Student: The target is a metal-sensitive transcriptional regulator from an Oscillospiraceae bacterium. Its largely helical site mixes greasy side chains with charged ones. How does a minibinder cover the first kind while accommodating the second?

Target: MIEKDTHLDVDRIINRLKRIEGQIRGVSSMMVEGRRCDEIITQLSAVNAAITGTAREILYSHIEHCVNEIKDTKENAHVIEDLKRAVESFGKLK

Starting binder: SMQRWVDQLQDVIAQLEQVLSESGGERAEGLRELISMLKDELPDAEVEAPAEAEALAAASGNN

Computed backbone of the complex, before any changes:
């Protein structure tokens, strides 16, 4: 899920997502063409890698914002816990 | 790229470790957990910077 504070990188993320959309449509075409199962699963693995890379971009942007807040204040337990949840969610994606 | 990801994560970890060194109590506990979770996302064989951090951590018993 995209946080509001990652807005500066939104166009870059959208472009990555558009490329992923194209890759998924490519997999659909392979199904229609009757391509081999192993070929299709290989392409799905490539899609998964692209999704993970996009998630890294999103996570890093969020981390960078939150780290600046953690450095600026002493009342930041909530920010630290929010980051821990985000990193946990990222870990489950892989 | 994976190298960019590694560089980004190492930079964040270094900043958080600096904050941890200035922290105590619940804040320090939260930071230690967060730093550990971030380090788990690093590839273990290709990390460029941690040789210094590993030596320091082994000596001090710190995170």
């Amino acid at each position: 899920m995209i946080e509001k504070d990652t807005h500066l990188d939104v166009d870059r993320i959208i472009n990555r997502l558009k490329r992923i959309e194209g890759q998924i449509r490519g997999v659909s075409s392979m199904m229609v063409e009757g391509r081999r199962c192993d070929e299709i699963i290989t392409q799905l693995s490539a899609v998964n890698a692209a999704i993970t890379g996009t998630a890294r971009e999103i996570l890093y942007s969020h981390i960078e914002h939150c780290v600046n807040e953690i450095k600026d204040t002493k009342e930041n337990a909530h920010v630290i816990e929010d980051l821990k949840r985000a990193v946990e969610s990222f870990g489950k994606l892989k | 790229s994976m190298q960019r990801w590694v560089d980004q994560l190492q930079d964040v970890i270094a900043q958080l470790e600096q904050v941890l060194s200035e922290s105590g109590g619940e804040r320090a506990e939260g930071l230690r957990e967060l730093i550990s979770m971030l380090k788990d996302e690093l590839p273990d064989a290709e990390v460029e910077a941690p040789a210094e951090a590993e030596a320091l951590a082994a000596a001090s018993g710190n995170n």

Tutor: This one uses two helices. Every structure and binding outcome here is predicted rather than measured. Each variant is built on the running best and compared with it.

Student: Binder P50, in helix 2, has no steady target contact. What would you expect from P50R?

Tutor: Expect stronger binding, probably, so it carries forward. R50 makes no lasting contact either, but binder D44 gains a salt bridge to target K94. Removing proline may let the helix settle differently.

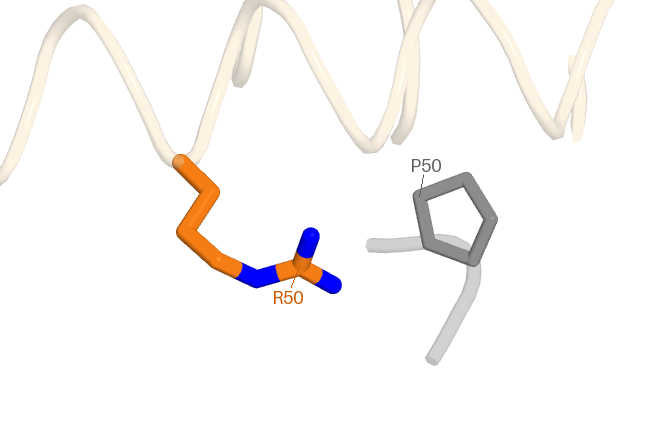
P50R is shown with the old side chain gray and the new orange; target residues, otherwise blue, are too distant to appear. These views use one predicted model apiece and draw its polar contacts as dashes; the discussion ignores those that don't recur across predictions.

Student: In helix 1, M2 touches target R56, while W5 lies against target R56, L59, Y60 and F90. What happens with M2L+W5F?

Tutor: Predicted binding deteriorates. L2 only grazes R56, and F5 loses L59 and F90. The smaller ring may lack reach, though either mutation could be responsible.

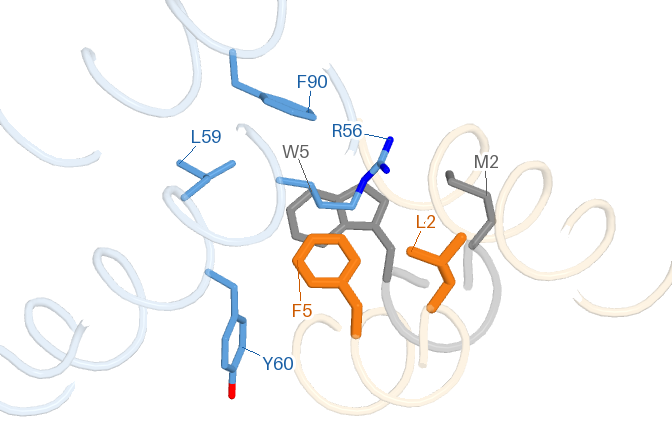
M2L+W5F is shown with target R56, L59, Y60 and F90.

Student: Binder M37 rests on target K84, V87 and E88. Could you help me understand how M37Q affects recognition?

Tutor: Modelled recognition looks essentially the same, so M37 stays. Q37 leaves V87 and E88 but hydrogen-bonds to the K84 backbone, perhaps compensating.

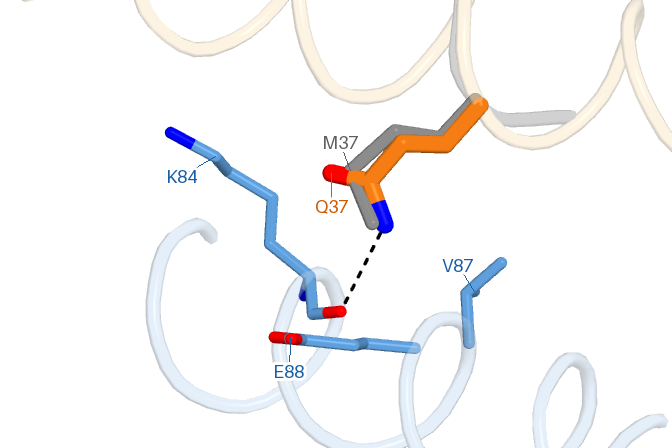
M37Q is shown with target K84, V87 and E88.

Student: Back to binder W5, spanning target R56, L59, Y60 and F90. Sort W5D: stronger, weaker or no change?

Tutor: Far weaker, by prediction. D5 keeps R56 and Y60 but loses L59 and F90, and binder M2 leaves R56. A short, charged side chain probably cannot cover this nonpolar patch.

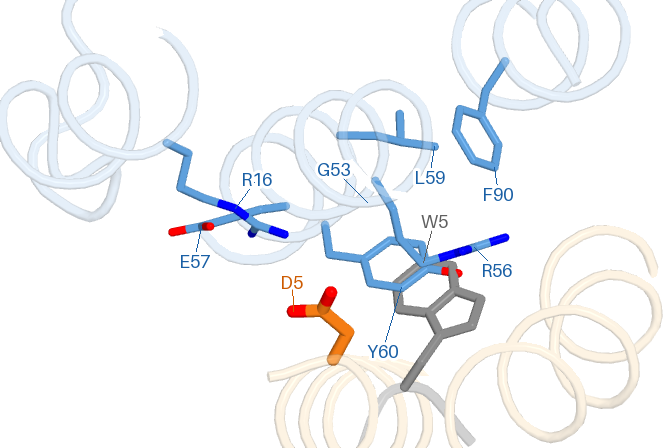
W5D is shown with target residues including R56, L59, Y60 and F90.

Student: In helix 2, G30 grazes target I80 and K84, and P43 has no steady partner. What would you expect from G30S+P43A?

Tutor: Expect stronger binding; both join the running best. S30 hydrogen-bonds to target E81, while A43 remains unengaged. That bond could help, as could a steadier helix without glycine and proline, but their contributions aren't separated.

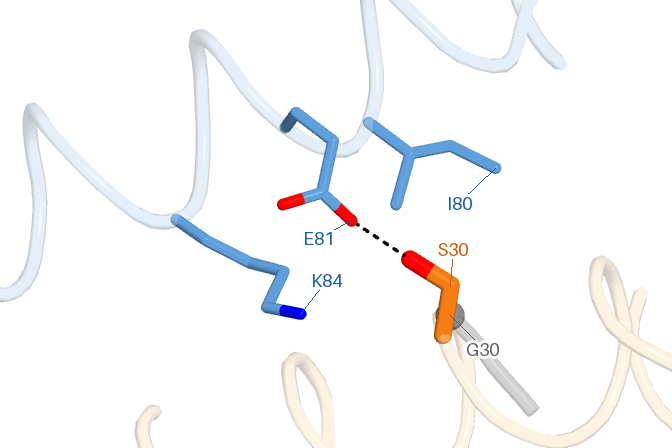
G30S is shown with target I80, E81 and K84.

Student: Binder W5 covers its usual patch, and binder E41 touches target F90. What happens with W5E+E41S?

Tutor: Computed binding deteriorates sharply. E5 forms a salt bridge with target R56 but loses L59 and F90, while S41 merely brushes target V87. The charge pair apparently cannot replace the lost packing.

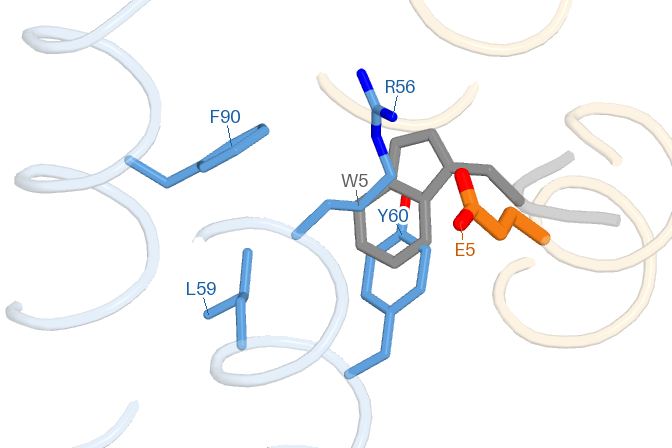
W5E is shown with target R56, L59, Y60 and F90.

Student: Binder R4 sits near the similarly charged target R12, and binder L34 lies against target L83 and K84. How does R4K+L34E affect recognition?

Tutor: Predicted recognition suffers greatly. Both keep their neighbours, but binder S30 loses its bond to target E81, and binder E33 stops packing against K84. Since K4 preserves the charge, I suspect the carboxylate beside greasy L83.

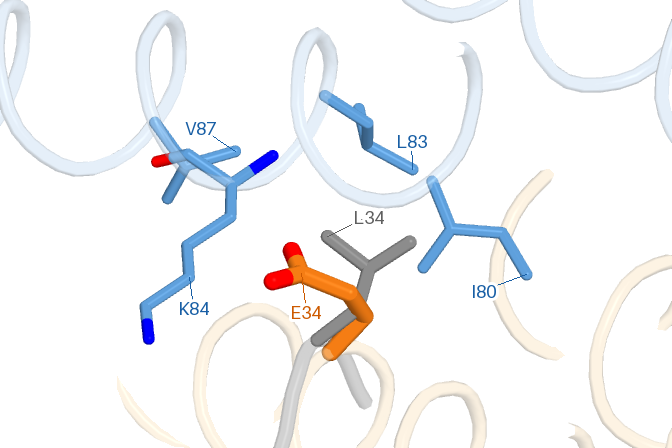
L34E is shown with target I80, L83, K84 and V87.

Student: Binder L56, in helix 2, has no regular target contact. Is L56E stronger, weaker or no change?

Tutor: No appreciable change is predicted, and L56 stays. The glutamate also finds no partner, presumably being too far from the interface.

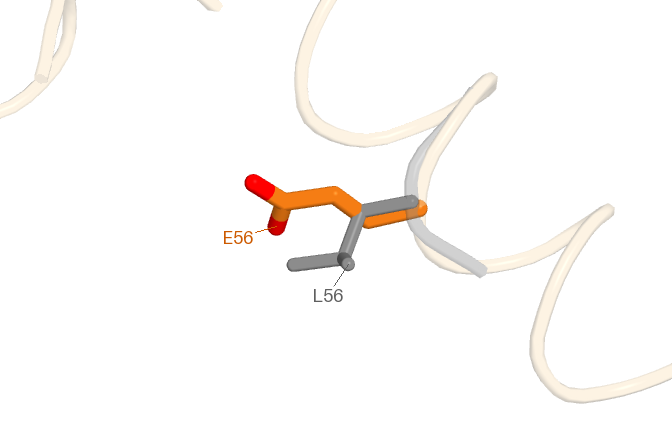
L56E is shown with no target residue near enough to draw.

Student: Binder L16, in helix 1, touches target V67. What would you expect from L16R?

Tutor: Expect weaker binding, likely. The arginine forms a salt bridge with target E75 but leaves V67, and binder Q15 loses target V67 and K71. Reaching that charge seems to disrupt the local fit.

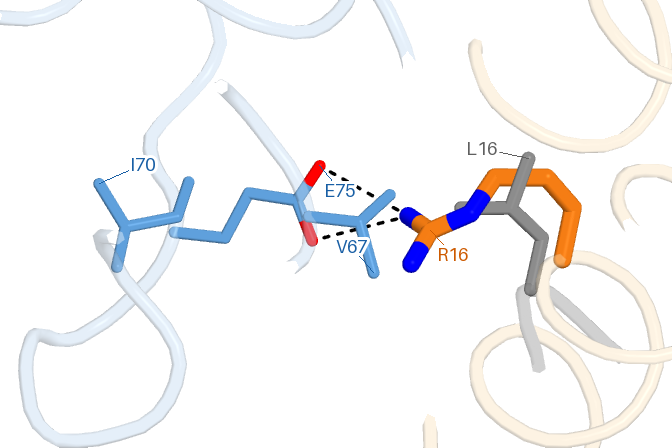
L16R is shown with target V67, I70 and E75.

Student: Binder R4 still sits near target R12. What happens with R4Y?

Tutor: Predicted binding stays about level, so R4 remains. Y4 removes the like-charge pairing without making a steady contact, suggesting that the repulsion costs little.

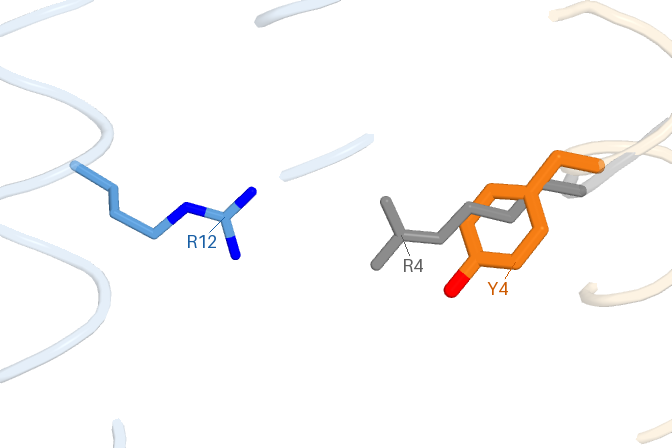
R4Y is shown with target R12.

Student: I wonder how M37L affects recognition, given that methionine's contacts with target K84, V87 and E88.

Tutor: It looks essentially the same in the prediction, and M37 stays. L37 keeps K84 and E88, while binder L34 gains target I80. Both leucine and glutamine give up V87, so that contact seems dispensable here.

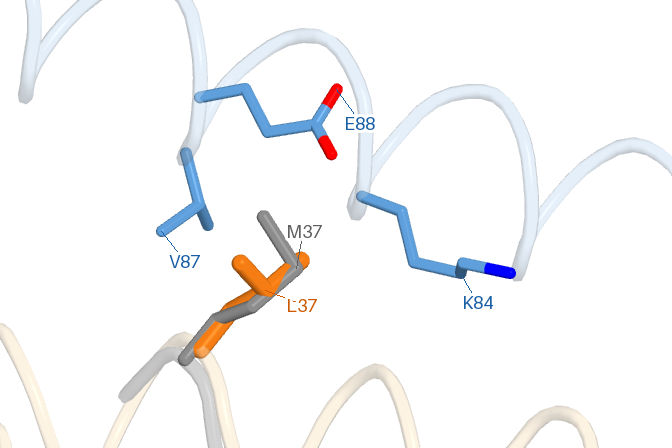
M37L is shown with target K84, V87 and E88.

Student: Binder Q8 leans on target Y60. Which bin takes Q8N: stronger, weaker or no change?

Tutor: No real change is expected, so Q8 stays. N8 still reaches Y60, and the shorter amide apparently suffices.

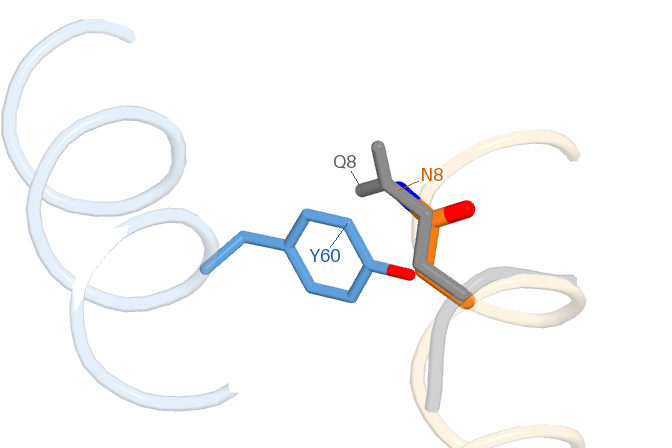
Q8N is shown with target Y60.

Student: Binder L34 contacts target L83 and K84. What would you expect from L34A?

Tutor: Expect roughly unchanged binding; L34 remains. A34 keeps only K84. Bulk therefore seems optional, which supports charge as the trouble in the variant containing L34E.

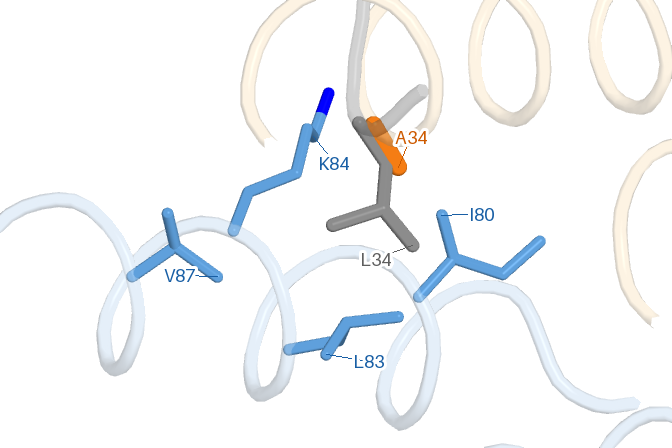
L34A is shown with target I80, L83, K84 and V87.

Student: Binder V12 touches target I63, and binder E41 touches target F90. What happens with V12W+E41K?

Tutor: Modelled binding deteriorates. W12 spreads across target Y60, I63, E64 and V67, while K41 trades F90 for target V87. The ring may crowd the interface, or the reversed charge may suit target K94 poorly.

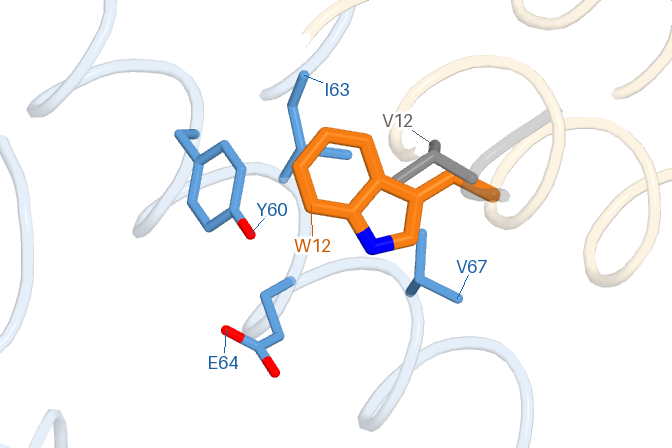
V12W is shown with target Y60, I63, E64 and V67.

Student: Binder R27 hydrogen-bonds to the backbone of target I70, and binder E41 still meets F90. Can you explain the effect of R27Y+E41I on recognition?

Tutor: Recognition is predicted to suffer. Y27 rests on target A77 without that bond, I41 keeps F90, and binder W5 loses target Y60. Losing the bond or either charge could account for it.

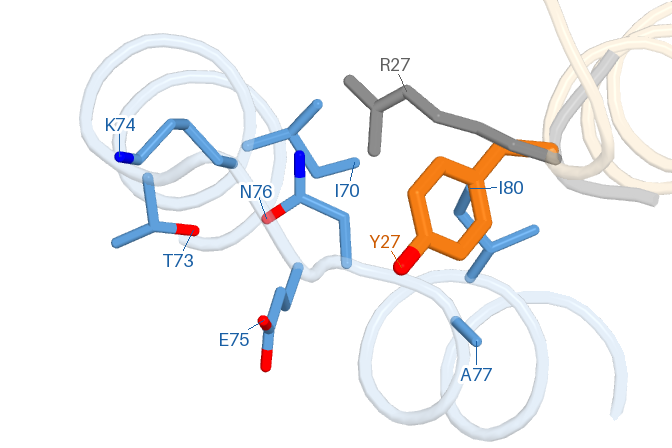
R27Y is shown with target residues including I70, N76 and A77.

Student: Binder V12 sits in helix 1 against target I63. Sort V12P: stronger, weaker or no change?

Tutor: A stronger binder, by prediction, and it carries forward. P12 keeps I63, binder Q15 and V19 gain packing against target K71, and binder L34 reaches target I80. Proline usually disturbs helices, but a bend here might improve the fit.

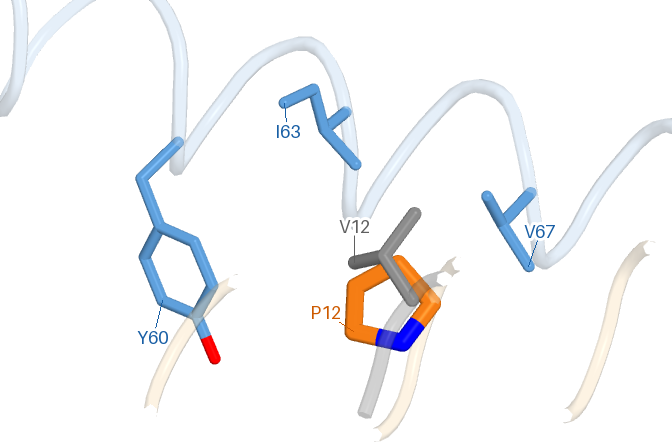
V12P is shown with target Y60, I63 and V67.

Student: Binder L31, in helix 2, rests against target I80. What would you expect from L31F?

Tutor: Expect weaker binding. F31 reaches target I70 as well as I80, but binder L16 and R27 lose their hold on I70, and binder V19 shifts there from K71. The larger ring probably displaces its neighbours.

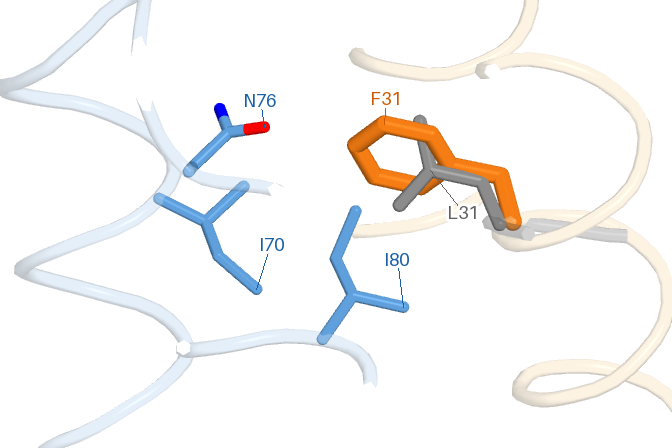
L31F is shown with target I70, N76 and I80.

Student: Which design comes out best overall?

Tutor: The one carrying V12P+G30S+P43A+P50R. It is predicted to bind far better than the start, with a confidently modelled interface.

Final binder: SMQRWVDQLQDPIAQLEQVLSESGGERAESLRELISMLKDELADAEVEARAEAEALAAASGNN

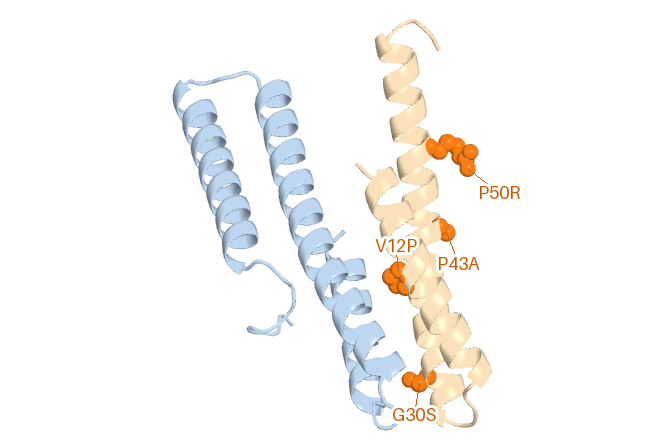
The final complex is shown with the target pale blue, the binder pale orange and the mutated side chains as orange spheres.

Student: So what does this target want from a binder?

Tutor: On helix 1, the predictions favor tryptophan at 5 against target R56, L59 and Y60, compact proline at 12 against I63, and leucine at 16 against V67 and I70. Binder Q15 and V19 engage target K71.

On helix 2, they favor leucine at 31 against target I80, an uncharged residue at 34, and replacing the proline at 50. Binder S30, bonded to target E81, is favored together with A43. The best model also has binder R27 bonded to target I70 and N76, with salt bridges from binder E33 to target K84 and from binder E41 and D44 to target K94. Support for R27 and E41 comes only from paired mutations.

Binder positions 4, 8, 37 and 56 tolerate the single mutations tried. The predictions argue against acids at 5 and probably 34, arginine at 16, and large rings at 31 and possibly 12. Here a new salt bridge appears to be a poor trade for established nonpolar packing.